Side-chain substitutions in a minibinder against an Acinetobacter gerneri DUF2750 protein

The target was the DUF2750 domain-containing protein of Acinetobacter gerneri.

Target sequence: MKNPYQRKTSAKSKKSQSILSPKDAYIQFLNKICHQACVYSIYNNGWTISTLVSGERAFPFWQSETLARLVLQGQWADFEIREISFKDLIERVLPYIKQQHISVALDISPDGKYLPSNADSLMIDLKRYLYLLKRTDPQLFSNQVLPEPRKLRINF

Starting minibinder sequence: MLSDEEIARELLSIGFVPSNALQRRVDFDGPEPQQYAYVRYRGREYILRVRREEDGRERILEVRRAR

Folding the sequences together gives this model.
């Protein structure tokens, strides 16, 4: 007899999700950290500055504790995952790493892939995304840890 | 065999972090952020407090034995 039902939808779903462009992955990162009002990094007697394959120094950030936990192996096995509040990220961390010419690496995976960024671009894009959220989801700003976007000054 | 104190003086005399630092850290706890480099030197691990110079080299400000 006929087998009328196949799992076509799961295959299309899986294929669609596995092909996020770098741009879409970056937007997902911005959305996640704005909604949760924090970001994650790894800590061992201070916040870790990683060295990229280029030799460039980068401050790593992860959108979730789950993603950060995937890299707690090898030289990072004993490191802690700690959150950085959105306020601290904008007011202290990004300005400092900009001043020190330290790059940004987002969502480093165990195979060493990541979304490259820098403090300037990230601060600008976060400010723009906060303006979007202020229009589309204003209650995120009501009782709140997210800064008003017009109050963010970004030096170039 | 040099003591940790003698090694610390030697590193401070060299003045800049060797090019092959093992790991780097930044600490935001105080009013000014502080940077550290972990190095292996003469068979031992040391933690160097550092300041980045305008030429990109890291000047050694302080040396202590790792943990």
């Amino acid at each position: 007899m006929k087998n009328p039902y196949q799992r076509k939808t799961s295959a299309k779903s899986k294929k669609s999700q596995s092909i996020l462009s770098p741009k879409d992955a970056y937007i997902q990162f911005l959305n996640k950290i704005c909604h949760q009002a924090c970001v994650y990094s790894i800590y061992n007697n201070g916040w870790t500055i990683s060295t990229l394959v280029s030799g460039e120094r980068a401050f790593p950030f992860w959108q979730s504790e789950t993603l950060a936990r995937l890299v707690l192996q090898g030289q990072w096995a004993d490191f802690e995952i700690r959150e950085i509040s959105f306020k601290d990220l904008i007011e202290r961390v990004l300005p400092y790493i900009k001043q020190q010419h330290i790059s940004v690496a987002l969502d480093i995976s165990p195979d060493g892939k990541y979304l490259p960024s820098n403090a300037d671009s990230l601060m600008i894009d976060l400010k723009r995304y906060l303006y979007l959220l202020k229009r589309t989801d204003p209650q995120l700003f009501s009782n709140q840890v997210l800064p008003e976007p017009r109050k963010l000054r970004i030096n170039f | 065999m040099l003591s940790d104190e003698e090694i610390a003086r030697e590193l401070l005399s060299i003045g800049f972090v060797p090019s092959n630092a093992l790991q780097r850290r930044v600490d935001f706890d105080g009013p000014e952020p502080q940077q550290y480099a972990y190095v292996r030197y003469r068979g031992r691990e040391y933690i160097l407090r550092v300041r980045r110079e305008e030429d990109g080299r890291e000047r050694i400000l302080e040396v202590r034995r790792a943990r």

All structures and binding outcomes described here were computational predictions, and none was measured.

The first mutant carried Pro33Gly, replacing a binder loop proline that rested against the target's Tyr96. The substitution amounted to a large downgrade in predicted binding, and the starting design remained the incumbent, the best design so far. The mutant could not be placed reliably on the target. Glycine probably both removed the ring contact and loosened the loop.

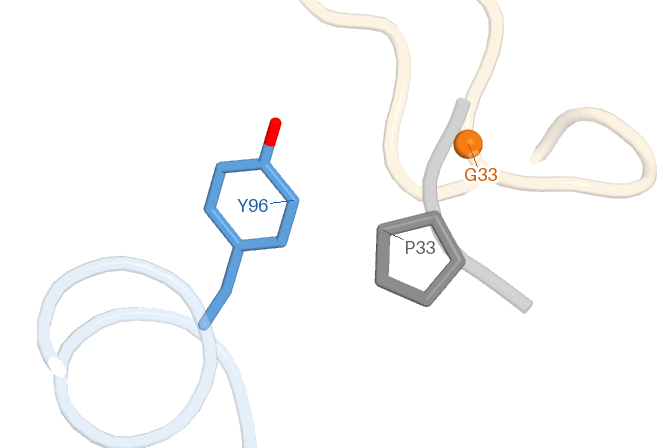
Pro33Gly beside target Tyr96, with the old side chain in gray, the new one in orange and target residues in blue. In every panel, a dashed line is a polar contact in that particular model; only those that persist from model to model count as bonds in the text.

Arg25Tyr altered the binder's first strand, where arginine hydrogen-bonded to the backbone of target Asn44 and lay against Asn44, Gly46 and Phe79. The mutant's predicted affinity increased greatly, and it became the incumbent. Tyrosine settled on target Asn45 and Gly46, while binder Gln23 gained a hydrogen bond to Asn44. A flat ring may have suited the exposed backbone of this target loop better than a flexible, charged chain.

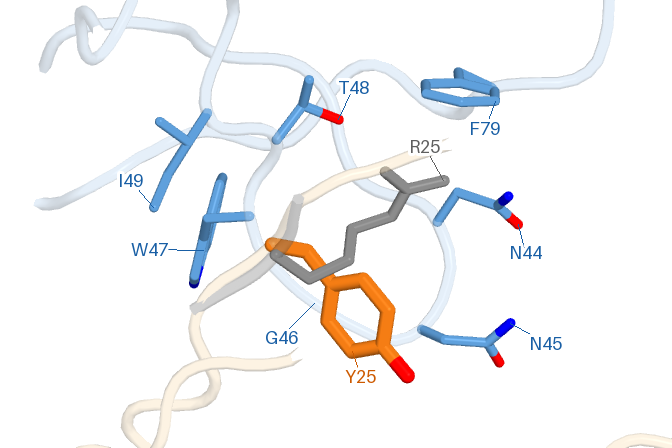
Arg25Tyr with target residues Asn44 to Ile49 and Phe79.

Phe28Tyr added a hydroxyl to a binder loop ring that sat among target Trp47, Arg92, Val93 and Tyr96. Applied to the incumbent, it was predicted to be highly detrimental to binding. No dependable bound structure emerged, which suggested that the largely nonpolar site accommodated the extra polar group poorly.

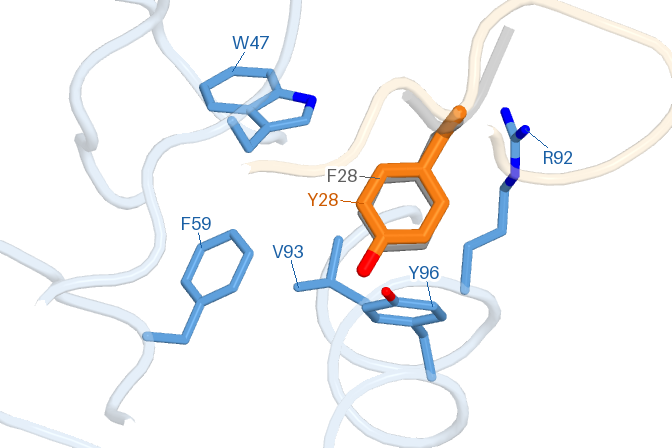
Phe28Tyr with target Trp47, Phe59, Arg92, Val93 and Tyr96.

Val26Phe enlarged a first-strand residue whose backbone paired with that of target Trp47 and whose side chain touched Ile49, Phe59 and Tyr96. In this mutant, modelled recognition of the target was far poorer than in the incumbent. Its position on the target was uncertain, but a rigid ring may have been too bulky to let the two backbones pair.

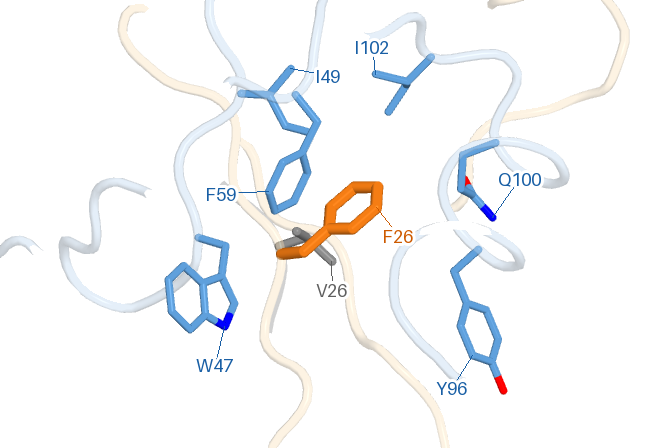
Val26Phe with target Trp47, Ile49, Phe59, Tyr96, Gln100 and Ile102.

Tyr25Val and Glu58Ile were made together. The tyrosine had covered target Asn45 and Gly46, and the glutamate, on the binder's fourth strand, had formed a salt bridge with target Arg57. The pair represented a severe downgrade in predicted binding and gave no trustworthy complex. Loss of the ring, the charge pair or both could have been responsible.

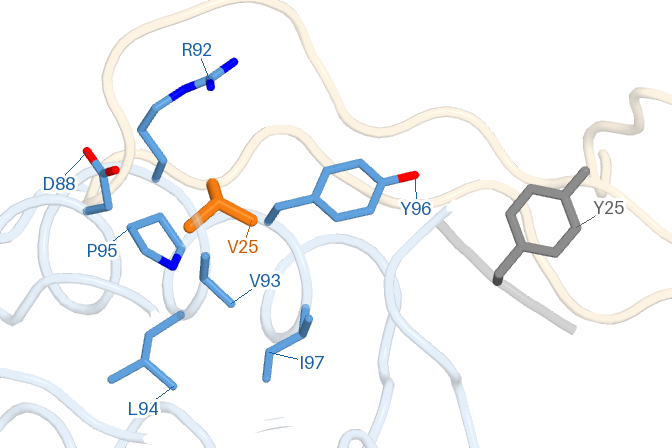
Tyr25Val, overlaid on the earlier design's pose, with target Asp88 and Arg92 to Ile97.

Val26Leu lengthened the binder side chain facing target Ile49, Phe59 and Tyr96 by one carbon. The mutant's computed affinity decreased sharply, and no binding arrangement could be assigned with confidence. Valine's compact shape and preference for strands may have mattered in this sequence, although there were no contacts from which to judge.

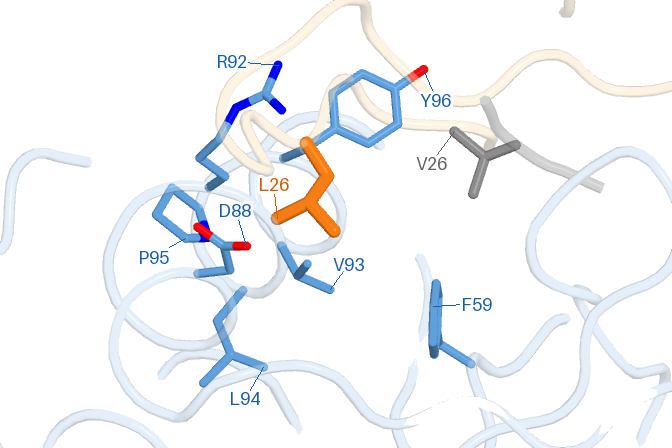
Val26Leu, overlaid on the earlier design's pose, with target Phe59, Asp88 and Arg92 to Tyr96.

Another mutant combined Ser19Thr with Gln35Arg. The loop serine only grazed target Arg57, whereas the second-strand glutamine hydrogen-bonded to target Tyr96 and Gln100 and leaned on Tyr96. Applied together, the substitutions were predicted to be strongly detrimental to binding. Thr19 made no lasting contact. Arg35 kept a bond to Gln100 and reached target Ile49, but left Tyr96 and approached target Arg57, while binder Val26 lost touch with Phe59. Charge repulsion and the loss of Tyr96 were plausible causes, though neither substitution was tested alone.

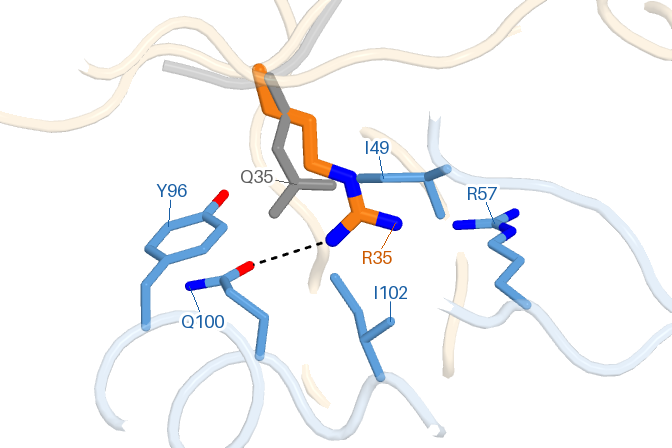
Gln35Arg with target Ile49, Arg57, Tyr96, Gln100 and Ile102.

Arg51Met and Arg52Gly changed neighbours on the binder's third strand. Arg51 had no consistent partner, while Arg52 bonded to the backbone of target Gln100 and pressed against both that residue and the like-charged target Arg57. Predicted recognition of the target improved over the incumbent, and both substitutions were carried forward. Met51 brushed Gln100, and Gly52 bonded to it through its own backbone. Binder Gln35 gained a hydrogen bond to target Arg57 and contact with Gln100, and binder Arg24 packed against Ile49, although binder Gln23 gave up a bond to Asn44 and its contact with Phe79. Removing positive charge near the target's arginine may have allowed a closer fit, but the credit belonged to the pair.

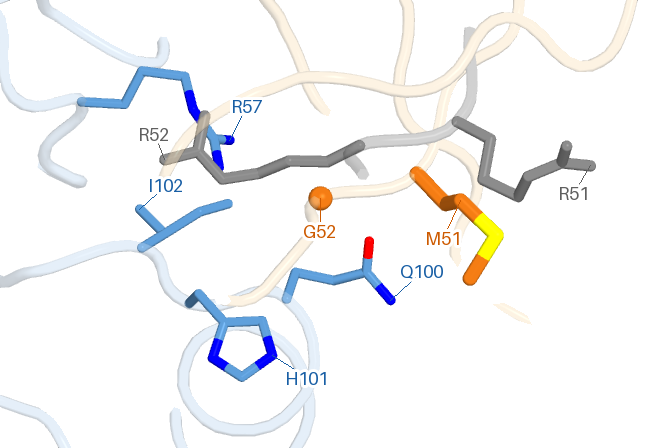
Arg52Gly and Arg51Met with target Arg57, Gln100, His101 and Ile102.

On this new incumbent, Phe28Tyr was paired with Glu53Leu. Phe28 still sat among target Trp47, Arg92, Val93 and Tyr96, and the third-strand glutamate lay just within reach of target His101. The combination was a large downgrade in modelled binding. Tyr28 kept the same neighbours and added a hydrogen bond to the Val93 backbone, while Leu53 remained marginal. These contacts did not explain the loss, but it agreed with the result for Phe28Tyr alone, and burying the hydroxyl may have cost more than its bond repaid.

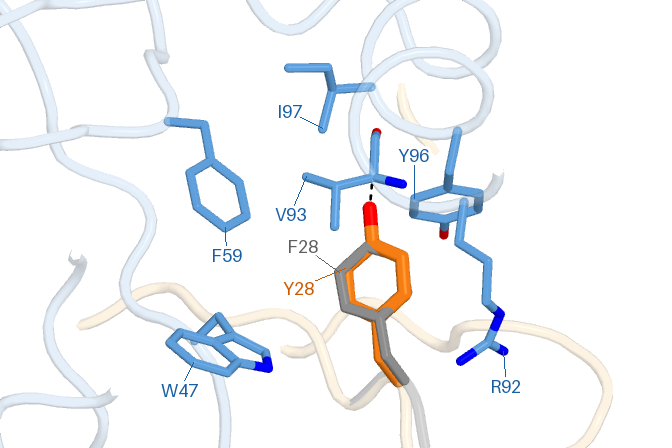
Phe28Tyr with target Trp47, Phe59, Arg92, Val93, Tyr96 and Ile97.

Val26Leu was then revisited, with the valine now touching target Ile49 and Tyr96 and still paired with the Trp47 backbone. The mutant's predicted affinity was roughly maintained, and the incumbent kept its valine. Leucine preserved those contacts and also reached target Phe59 and Ile102. However, binder Gly30 lost its backbone bond to Arg92, and binder Gln35 lost its bond and packing with Tyr96. Gains and losses appeared to cancel, and the contrast with the earlier leucine mutant suggested that tolerance here depended on the rest of the binder.

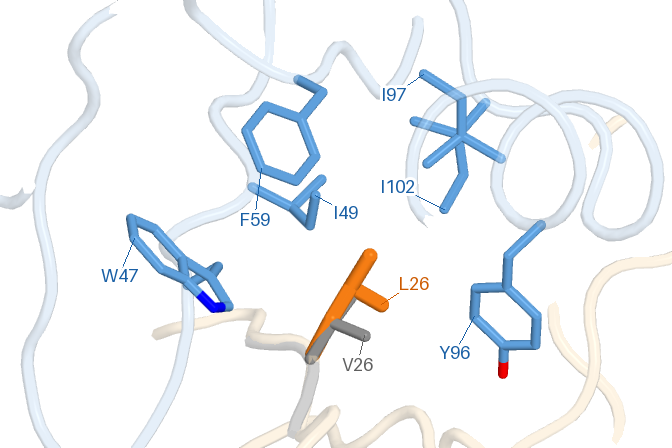
Val26Leu with target Trp47, Ile49, Phe59, Tyr96, Ile97 and Ile102.

Tyr25Arg restored the original residue in place of the ring on target Asn45 and Gly46, and Glu53Gly accompanied it at the fringe of target His101. In this binder, the pair was predicted to be very detrimental to binding. Arg25 regained its bond to the Asn44 backbone and touched Asn44, Asn45, Gly46 and Phe79, while Gly53 had no stable partner. Binder Gln23 lost its own bond to the Asn44 backbone, and binder Gln35 lost its bond to target Arg57 and its packing with Gln100. The result fitted the earlier preference for tyrosine despite arginine's wider reach, although glycine might also have weakened the third strand.

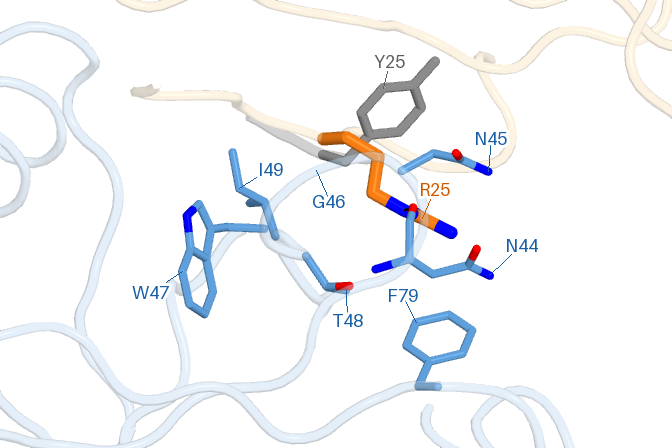
Tyr25Arg with target residues Asn44 to Ile49 and Phe79.

Pro33Met exchanged the binder's ring against target Tyr96 for a long, flexible side chain. Computed recognition of the target was much poorer than in the incumbent. Methionine touched both Arg92 and Tyr96, but binder Gln35 stopped packing against Tyr96 and Gln100 and bonded to Tyr96 through its backbone instead of its side chain. Proline therefore seemed to help position the adjoining strand.

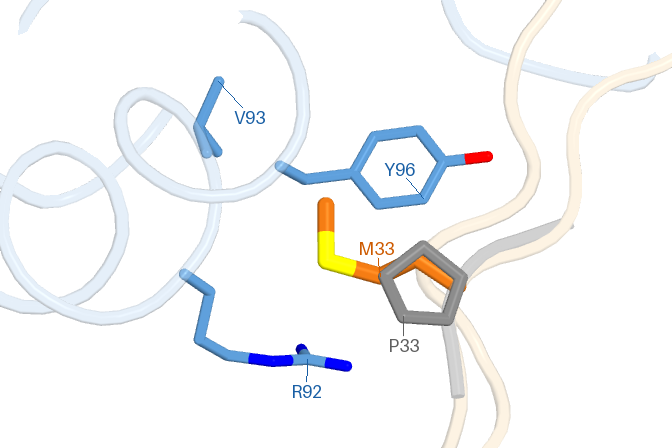
Pro33Met with target Arg92, Val93 and Tyr96.

Phe28Gln and Glu53Asp respectively replaced the ring lodged between target Trp47 and the Arg92 to Tyr96 helical segment, and shortened the side chain that skimmed target His101. Together they constituted a major downgrade in predicted binding, with no credible docked structure. The missing ring was the likelier cause, given how little Glu53 touched.

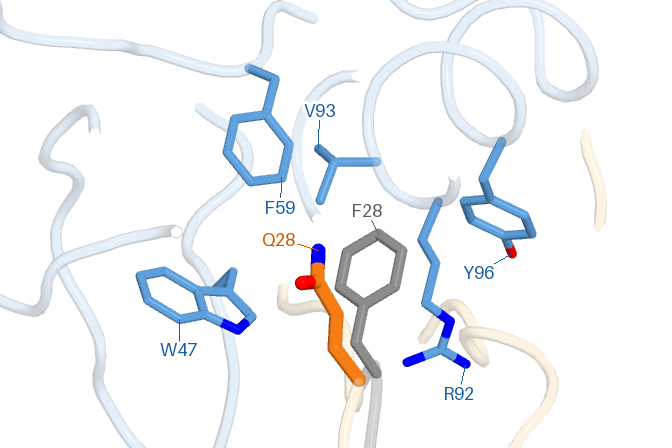
Phe28Gln in the double mutant, overlaid on the earlier design's pose, with target Trp47, Phe59, Arg92, Val93 and Tyr96.

Phe28Gln was next made alone, removing the same ring from target Trp47, Arg92, Val93 and Tyr96. The mutant's expected affinity fell steeply, and its placement was again unresolved. This substitution was thus sufficient for a large loss, presumably because a polar amide could not replace the nonpolar surface of phenylalanine.

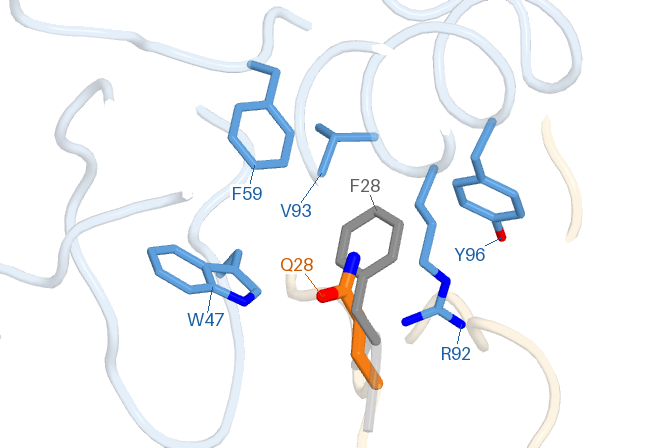
Phe28Gln, overlaid on the earlier design's pose, with target Trp47, Phe59, Arg92, Val93 and Tyr96.

Gly56Trp put a large ring on the binder's fourth strand, where glycine had scarcely met target Arg57. Applied to the incumbent, it was predicted to be detrimental to binding. Tryptophan lay on target Gly55 and Glu56 and made a backbone hydrogen bond to target Arg57. Binder Glu58 gained a salt bridge to that arginine and binder Gln23 a bond to Asn44, while binder Gln35 lost its packing with Tyr96. The contacts offered no clear explanation, though this position may have needed glycine's backbone freedom.

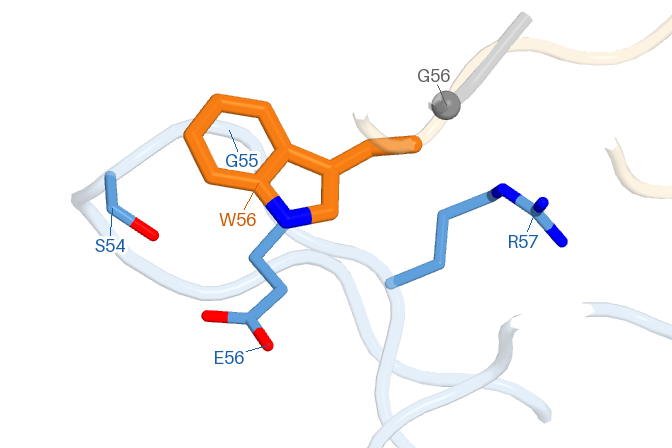
Gly56Trp with target Ser54, Gly55, Glu56 and Arg57.

Pro33Trp introduced an aromatic side chain where the binder's proline met target Tyr96. In this mutant, predicted recognition was far poorer than in the incumbent, and no well-defined complex was obtained. Since small, flexible and aromatic replacements had all fared badly, proline's constraint on the loop probably mattered more than side-chain size.

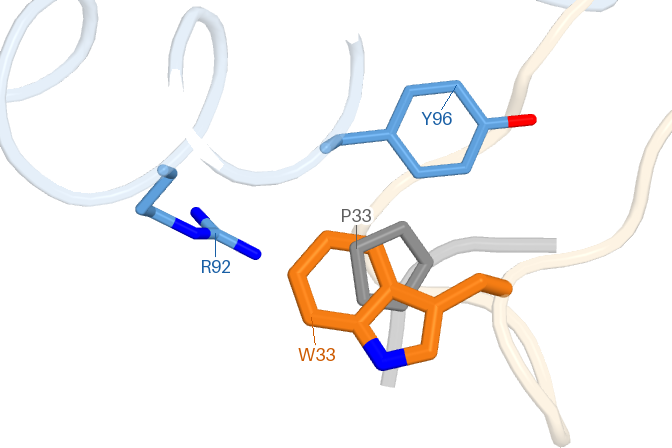
Pro33Trp with target Arg92 and Tyr96.

Gln35Tyr was combined with Glu54Arg. The glutamine had hydrogen-bonded to target Arg57, Tyr96 and Gln100 and packed against the latter two, and the loop glutamate had rested on target His101. The pair counted as an upgrade in predicted binding, and the mutant became the incumbent. Tyr35 kept a bond to target Arg57, bonded to Tyr96 through its backbone and lay against Tyr96, Gln100 and Ile102. Arg54 stayed on His101, and binder Glu58 regained its salt bridge with target Arg57. Tyrosine plausibly suited this mixed surface by offering both a ring and an uncharged polar group, although its effect was not separated from that of Arg54.

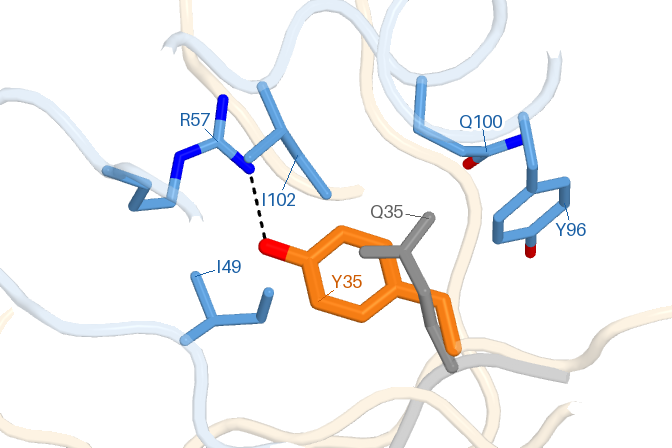
Gln35Tyr with target Ile49, Arg57, Tyr96, Gln100 and Ile102.

Arg57Glu reversed the charge of the binder's own Arg57, a fourth-strand residue in only glancing contact with the target's Arg57. The mutant's modelled affinity decreased greatly, and it could not be positioned with any certainty. No contacts accounted for this, but the binder's arginine may have supported its own fold.

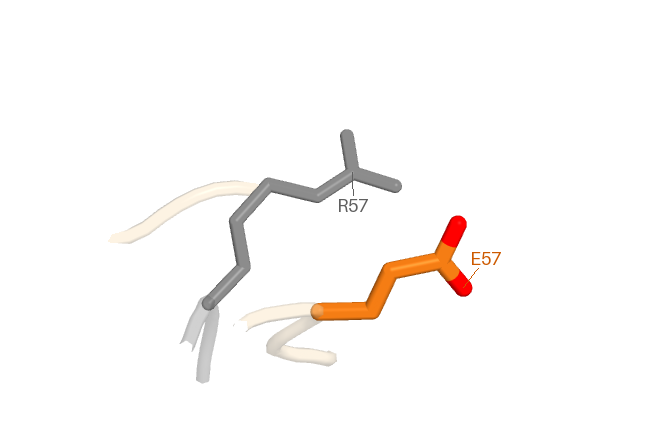
Binder Arg57Glu, with no target residue near enough to be drawn.

The best design overall carried Arg25Tyr, Gln35Tyr, Arg51Met, Arg52Gly and Glu54Arg. It was predicted to bind far better than the starting design, through a confidently modelled interface.

Final minibinder sequence: MLSDEEIARELLSIGFVPSNALQRYVDFDGPEPQYYAYVRYRGREYILRVMGERDGRERILEVRRAR

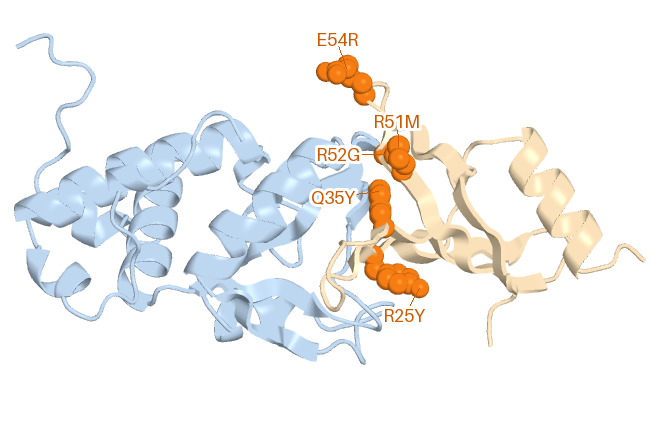
The whole final complex, with the target in pale blue, the binder in pale orange and side chains that differ from the start as orange spheres.

Taken together, the predictions favored a binder whose first strand paired, through the backbones of Arg24 and Val26, with target Ile49 and Trp47. They favored tyrosine at binder position 25 over the target's Asn45 and Gly46, and a compact aliphatic residue at 26, where leucine was tolerated in only one background. Against the target helix bearing Arg92 and Tyr96, they favored phenylalanine at 28 and proline at 33. Near target Arg57 and Gln100, the preferred design had tyrosine at 35, glycine at 52 and a salt-bridging glutamate at 58, although each was judged only within a double mutant. The predictions disfavored an aromatic ring at 26, polar groups at 28, every tested replacement of Pro33, tryptophan at 56 and glutamate at 57. More tentatively, they argued against arginine at 35 or 52, where it approached the positive charge of the target's Arg57.